# Shaping a minibinder against a UPAR/Ly6 domain

The target is a UPAR/Ly6 domain-containing protein from Boreoeutheria.

Target sequence: MRGQEQILEKIASKCYFSASTGDELSVDDRHLPEIIQCRTCHIQFPREKCSRGRGLCIAVKEEACTTGKIFKNDGTLWLTFRGCLKNCANVNNIKWSVYLVNFRCCRSHDLCNEDI

Starting binder: QDFDFSFSASFLNKATKRQMIEFISKILKDFKREIEKSASDDDDDERITEKEIEALEALEKLLEEAKKSL

Predicted structure:
Amino acid sequence: MRGQEQILEKIASKCYFSASTGDELSVDDRHLPEIIQCRTCHIQFPREKCSRGRGLCIAVKEEACTTGKIFKNDGTLWLTFRGCLKNCANVNNIKWSVYLVNFRCCRSHDLCNEDI
Amino acid sequence: QDFDFSFSASFLNKATKRQMIEFISKILKDFKREIEKSASDDDDDERITEKEIEALEALEKLLEEAKKSL
């Protein structure tokens, strides 16, 4: 049936889908980048600019821009990291030791991880 | 062996942990490299701070615990 084709066209016209798959993506993803630049930051403390390692990295196939955040057990933000990560996935509230860790991923545009 | 191939949450949790370990490991490597470069320059703006030392130490412990929980 063609109902999924109409849904995919809607997604592809607004989506950051890569053309590397060759399936429904050949339809319209004329603006999704095959490579993107991502913000790097090795260490950023709350309410401060990046402390170390501010720069750029290139996210290629199967990589994405990422922002990781570590929260203390009282819920306050402790550290933020930014960079390029292969097979990046969004994760929330992973408890390790006394910390909670979040990761967010994006591929929508250059430096998309700067605002997450 | 666990007969839980239907446990996609368990599989996702392991992949999630690996993603975090790889990212934190890269951060630590790059952070240490940057500190070594700034120690050789006499630039006060690049001097490591006490809170950066504390962050490095805590991240090493977090990474160590994350590896053990895989």
């Amino acid at each position: 049936m063609r109902g999924q084709e109409q849904i995919l066209e809607k997604i592809a016209s607004k989506c950051y889908f890569s053309a590397s798959t060759g399936d429904e993506l050949s339809v319209d993803d004329r603006h999704l980048p095959e490579i993107i630049q991502c913000r790097t930051c090795h260490i950023q403390f709350p309410r401060e600019k990046c402390s170390r390692g501010r720069g750029l990295c290139i996210a290629v196939k199967e990589e994405a821009c990422t922002t990781g955040k570590i929260f203390k057990n009282d819920g306050t933000l402790w550290l933020t990291f930014r960079g390029c990560l292969k097979n990046c996935a969004n994760v929330n509230n992973i408890k390790w030791s006394v910390y909670l860790v979040n990761f967010r991923c994006c591929r929508s545009h250059d430096l998309c991880n700067e605002d997450i | 062996q666990d007969f839980d191939f239907s446990f996609s949450a368990s599989f996702l949790n392991k992949a999630t942990k690996r993603q975090m370990i790889e990212f934190i490991s890269k951060i630590l490597k790059d952070f240490k490299r940057e500190i070594e470069k700034s120690a050789s320059d006499d630039d006060d703006d690049e001097r490591i701070t006490e809170k950066e030392i504390e962050a490095l130490e805590a991240l090493e412990k977090l990474l160590e615990e994350a590896k053990k929980s895989l």

All structures and binding effects here are computed predictions, with no laboratory measurement behind them.

## Round 1

Q: Does F7Y/A55M render the binder less effective at binding the target?

A: No, it is predicted to be more effective, and it becomes the working design. On binder helix 2, Met55 keeps alanine's contacts with target Phe45 and Leu79 and also reaches Ile43. Loop position 7 makes no lasting contact either way. The longer nonpolar side chain plausibly fills this greasy patch better, though it is not tested alone.

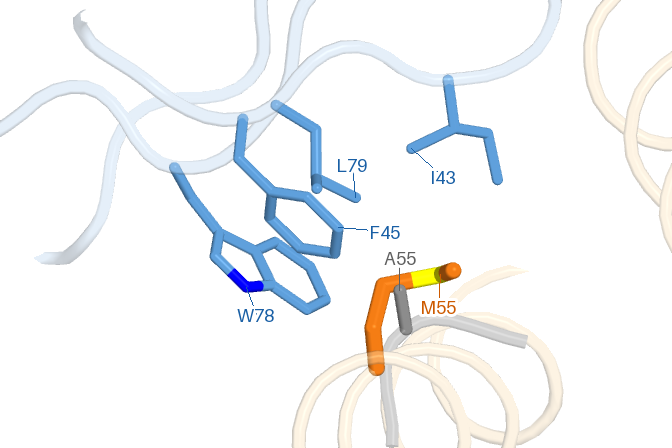
A55M, old side chain gray and new orange, with target Ile43, Phe45, Trp78 and Leu79 in blue. Throughout, dashed lines are the polar contacts of just the one model drawn; a bond that most other predictions lack is treated as absent in the text.

## Round 2

Q: With D30N/E34R, is binding tightened or loosened?

A: Loosened, by the look of the prediction. On helix 1, Asn30 rests against target His42, but Arg34 loses glutamate's hydrogen bonds to target His42 and the Gly53 backbone, and its contact with Arg52. Placing a positive charge near that arginine probably causes repulsion.

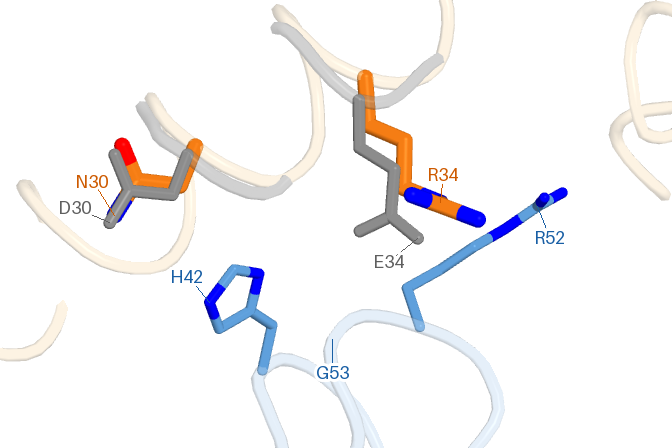
D30N/E34R with target His42, Arg52 and Gly53.

## Round 3

Q: Can you tell me how binding shifts, if at all, with S6T/K17Q?

A: Predicted binding shifts upward, and both changes are kept. In the loop, Thr6 grazes target Asn90, where serine had no stable contact. On helix 1, Gln17 hydrogen-bonds to target Trp96, which lysine only brushed. Either change could be responsible.

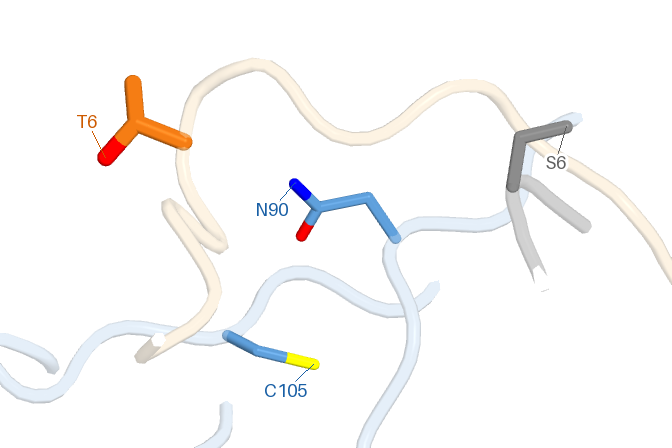
S6T with target Asn90 and Cys105, the old binder overlaid on the new pose.

## Round 4

Q: Does Q17R/F23L raise, lower or preserve binding?

A: It lowers predicted binding sharply, and the binder shifts position. On helix 1, Phe23 covers target Thr66, Gly83, Leu85 and Phe103, whereas leucine meets only Phe81 and Leu85. Arg17 trades the hydrogen bond to target Trp96 for contact with Ile94. Losing the broad aromatic ring may account for much of the drop.

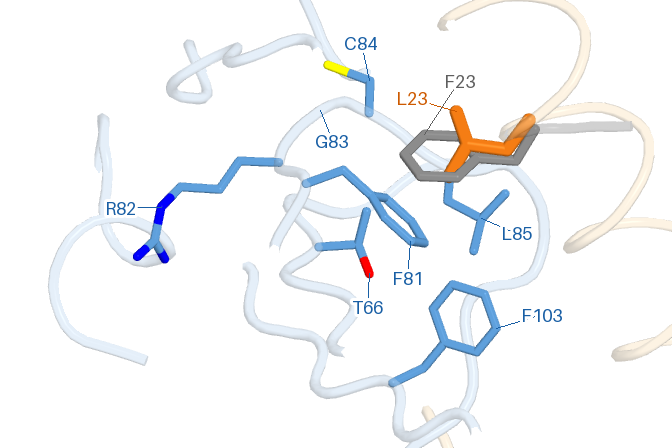
F23L with target Thr66, Phe81, Gly83, Leu85 and Phe103.

## Round 5

Q: Does I35A/A58Y make the binder less effective?

A: No, it is modelled as about equally effective, so the working design stands. Ala35 on helix 1 gives up contact with target Arg52, suggesting that contact is dispensable. On helix 2, Tyr58 lies against target Trp78 as alanine did, finding no new partner despite its size.

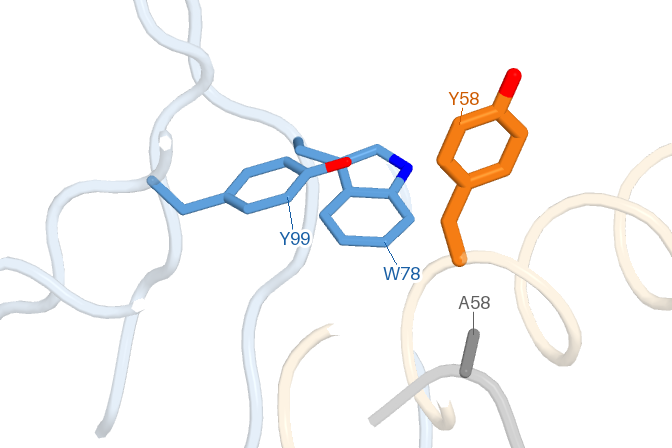
A58Y with target Trp78 and Tyr99.

## Round 6

Q: Does E34R/I35L tighten or loosen binding?

A: It loosens predicted binding. The binder moves, Leu35 loses touch with target Arg52, and Arg34 merely skims target Arg52 and Gly53, without glutamate's hydrogen bonds. Two setbacks now share E34R, which points toward the charge reversal.

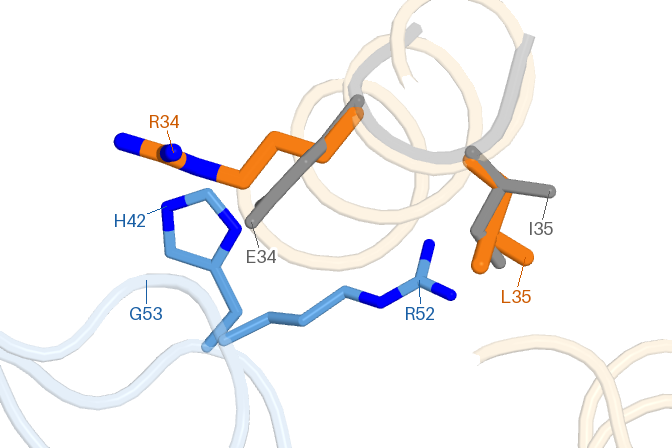
E34R/I35L with target His42, Arg52 and Gly53.

## Round 7

Q: How does binding shift, if at all, with T6Y/Y7S?

A: Computed binding hardly shifts, and neither change is kept. Both original loop residues graze target Asn90. Now Tyr6 meets target Ala89 and forms backbone hydrogen bonds with Asn90 and Asn92, while Ser7 brushes target Asn92. Binder Phe3 also reaches target Ala64, Cys105 and Cys106. The contacts do not explain why this brings no benefit.

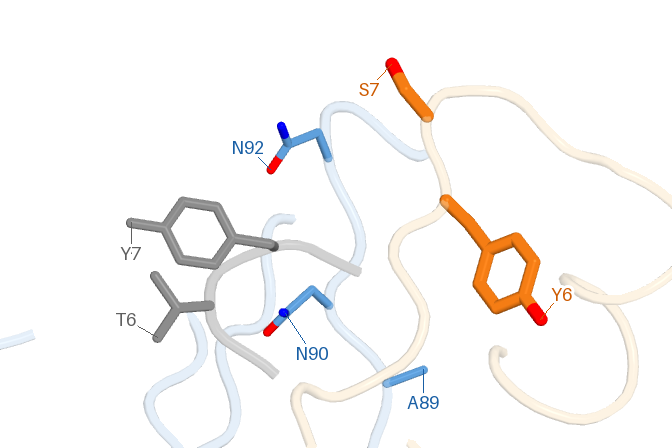
T6Y/Y7S with target Ala89, Asn90 and Asn92, the old binder overlaid on the new pose.

## Round 8

Q: Is binding raised, lowered or preserved by K51Y/E52W?

A: Greatly lowered, the prediction says. On helix 2, Lys51 and Glu52 form salt bridges with target Glu48 and Arg52, respectively. Their aromatic replacements still touch target Phe45, and Trp52 adds target Ile43 and Ser51, but both bridges vanish and the binder is displaced. Bulk seems a poor substitute for paired charges here.

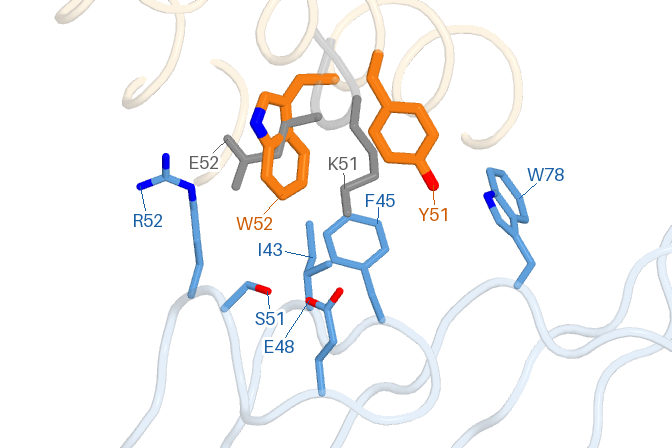
K51Y/E52W with target Ile43, Phe45, Glu48, Ser51 and Arg52.

## Round 9

Q: Does I35V/A66G leave the binder less effective?

A: Yes, it is expected to be less effective. Val35 still contacts target Arg52, but Gly66, late in helix 2, scarcely reaches target Trp96, where alanine sat snugly. Binder Met20 and Leu62 also lose target Ile94 and Ile70, respectively. Glycine may both remove useful packing and loosen the helix.

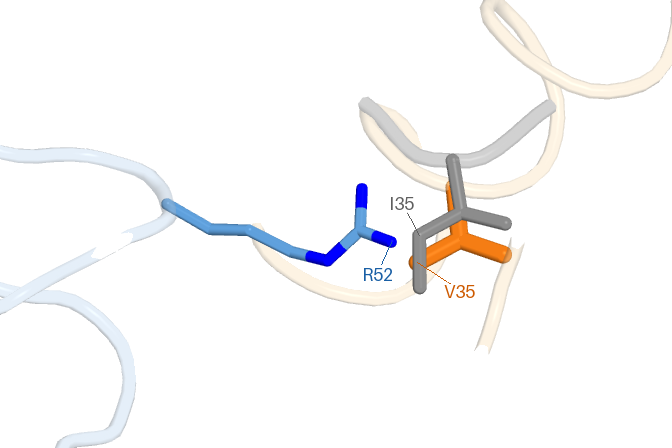
I35V with target Arg52.

## Round 10

Q: With I24K/D30G, is binding tighter or looser?

A: Far looser in the prediction, which yields no reliable bound structure. In the working design, Ile24 on helix 1 nestles among target Phe81, Trp96 and Phe103, while Asp30 only grazes target His42. Burying a charge among those rings is the likely problem, though glycine could also weaken the helix.

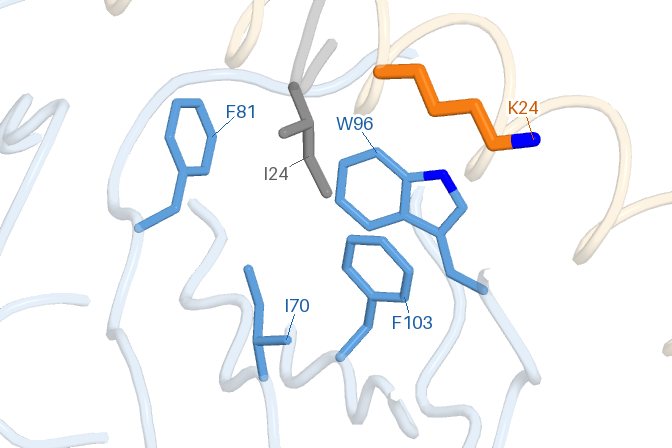
I24K with target Ile70, Phe81, Trp96 and Phe103.

## Round 11

Q: Could you say which way binding moves, if at all, with L62W/E65H?

A: Predicted binding moves steeply downward. On helix 2, Leu62 fits against target Ile70, Trp96 and Tyr99. Tryptophan exchanges Ile70 for Val101 and hydrogen-bonds to the Trp96 backbone, but binder Ile24 and Leu59 lose target Trp96 and Leu79, respectively. The large ring may crowd its neighbours. His65 also forfeits glutamate's hydrogen bond to target Ser97.

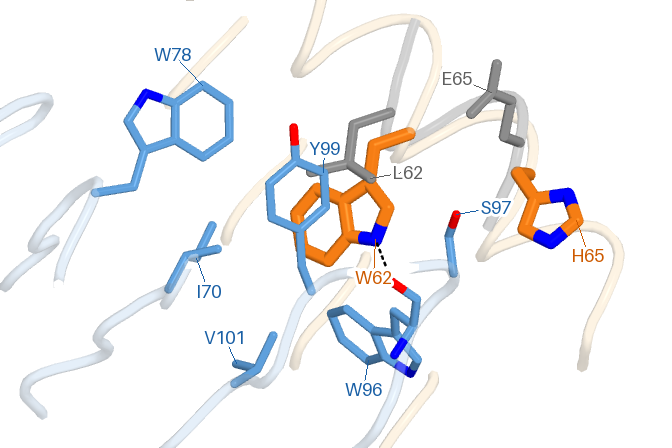
L62W/E65H with target Ile70, Trp96, Ser97, Tyr99 and Val101.

## Round 12

Q: Would I21D/L59W raise, lower or preserve binding?

A: It lowers computed binding severely, and the binder cannot be placed with confidence. Beforehand, Ile21 on helix 1 touches target Trp96, and Leu59 on helix 2 meets target Trp78, Leu79 and Phe81. A charge at the first site or excess bulk at the second could spoil this hydrophobic fit.

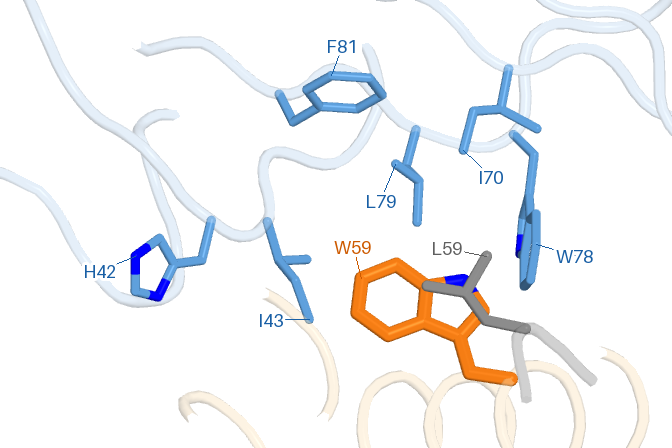
L59W with target Trp78, Leu79, Phe81 and their neighbours.

## Round 13

Q: Is the binder less effective with S8Y/A66Y?

A: Yes, according to the prediction. Loop position 8 has no lasting contact before or after. Tyr66 only skims target Trp96, the binder repositions, and its Ile24 loses target Phe103. Together with round 9, this suggests alanine is a good size for position 66, though neither round isolates it.

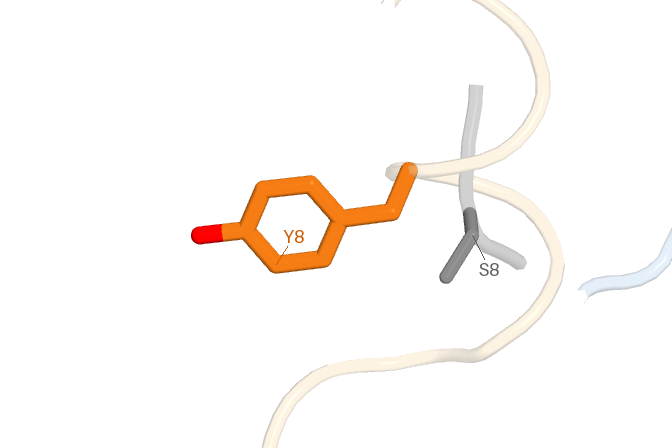
S8Y, the old binder overlaid on the new pose, with no target residue near enough to draw.

## Round 14

Q: Is binding tightened or loosened by I48Y/M55K?

A: Greatly loosened, as modelled. Met55 spans target Ile43, Phe45, Trp78 and Leu79, but lysine retains only Phe45. Loop residue 48 loses its faint touch on target Arg52, and the binder shifts. As round 1 suggested, this patch appears to prefer a long nonpolar side chain.

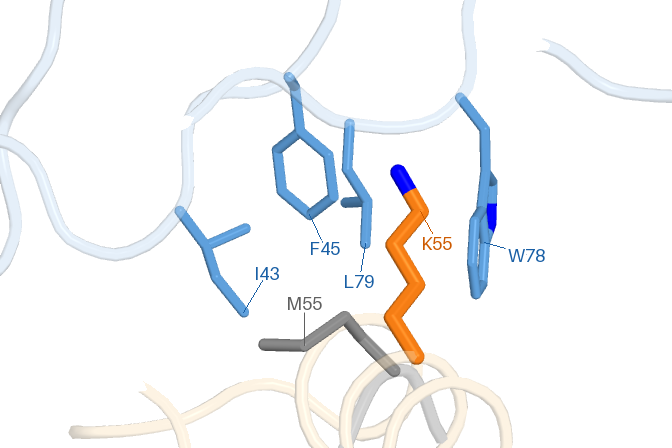
M55K with target Ile43, Phe45, Trp78 and Leu79.

## Round 15

Q: What shift in binding, if any, comes with E34D/R47Y?

A: Essentially none is predicted, so the working design stays. Loop residue 47 keeps its hydrogen bond to target Arg52, made through the binder's backbone. The shorter Asp34 loses glutamate's hydrogen bonds and just brushes target His42, Arg52 and Gly53. Given the E34R rounds, negative charge may matter more here than those bonds.

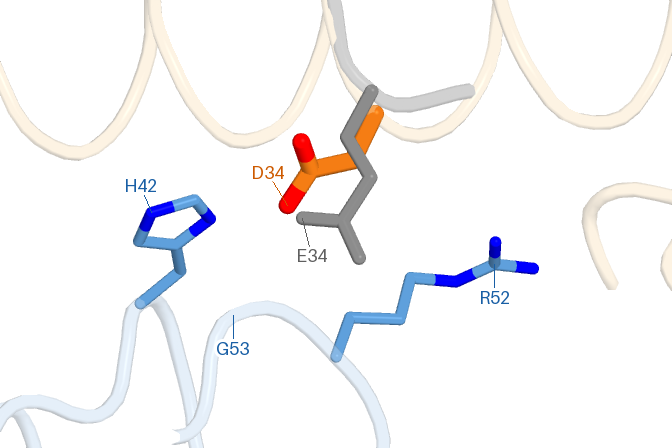
E34D with target His42, Arg52 and Gly53.

## Round 16

Q: Does F23P/K51M raise binding, lower it or preserve it?

A: It lowers predicted binding drastically, leaving no trustworthy pose. Proline removes the ring that covered target Thr66, Gly83, Leu85 and Phe103, and probably distorts helix 1. Uncharged Met51 cannot replace lysine's salt bridge to target Glu48.

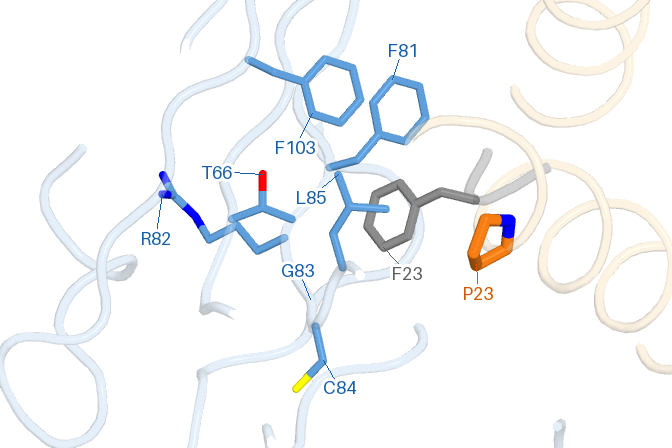
F23P overlaid on the earlier design's pose, with target Thr66, Gly83, Leu85 and Phe103.

## Round 17

Q: Does M20Y/A58E render the binder less effective?

A: No, it is predicted to be more effective, and both changes are kept. On helix 1, Tyr20 retains methionine's contacts with target Val91, Ile94, Trp96 and Phe103, adds Leu85, and hydrogen-bonds to the Ala89 backbone. On helix 2, Glu58 stays against target Trp78 and gains a hydrogen bond to Tyr99. Both pair packing with a polar anchor, so either may help. Binder Gln17 loses its bond to target Trp96, which thus seems inessential.

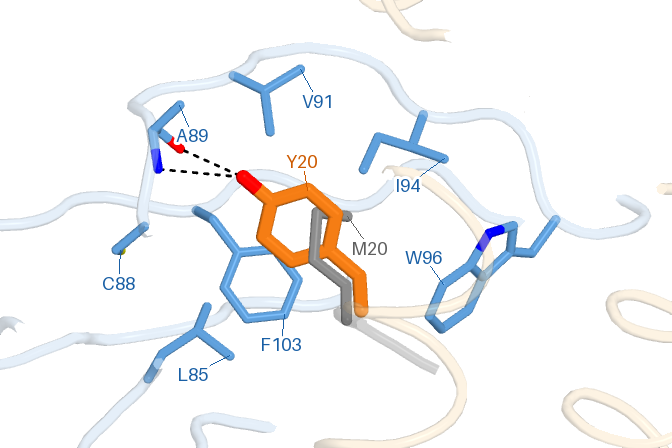
M20Y with target Leu85, Ala89, Val91, Ile94, Trp96 and Phe103.

## The resulting design

The best design carries S6T/F7Y/K17Q/M20Y/A55M/A58E and is predicted to bind far better than the starting binder, with a confidently modelled interface.

Final sequence: QDFDFTYSASFLNKATQRQYIEFISKILKDFKREIEKSASDDDDDERITEKEIEMLEELEKLLEEAKKSL

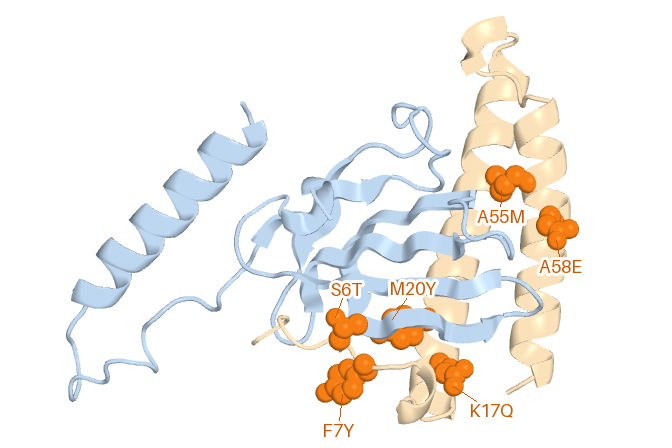
The final complex, target pale blue and binder pale orange, with changed side chains as orange spheres.

What does this target want? The predictions favor a closely fitted hydrophobic face across both binder helices: aromatic Phe23, aliphatic Ile21, Ile24, Leu59 and Leu62, long nonpolar Met55, and small Ala66. These cover a target surface that includes Phe45, Leu79, Phe81, Trp96 and Phe103. Binder Tyr20 and Glu58, favored as a pair, add hydrogen bonds to that packing.

Alongside this face, the predictions favor complementary charges: acidic binder residues at 34 and 52 near target Arg52, and Lys51 opposite target Glu48. Although every change was tested with a partner, the results argue against charges at 21, 24 or 55, arginine at 34, aromatics in place of the salt bridges, tryptophan at 59 or 62, and glycine or proline along the contacting helices.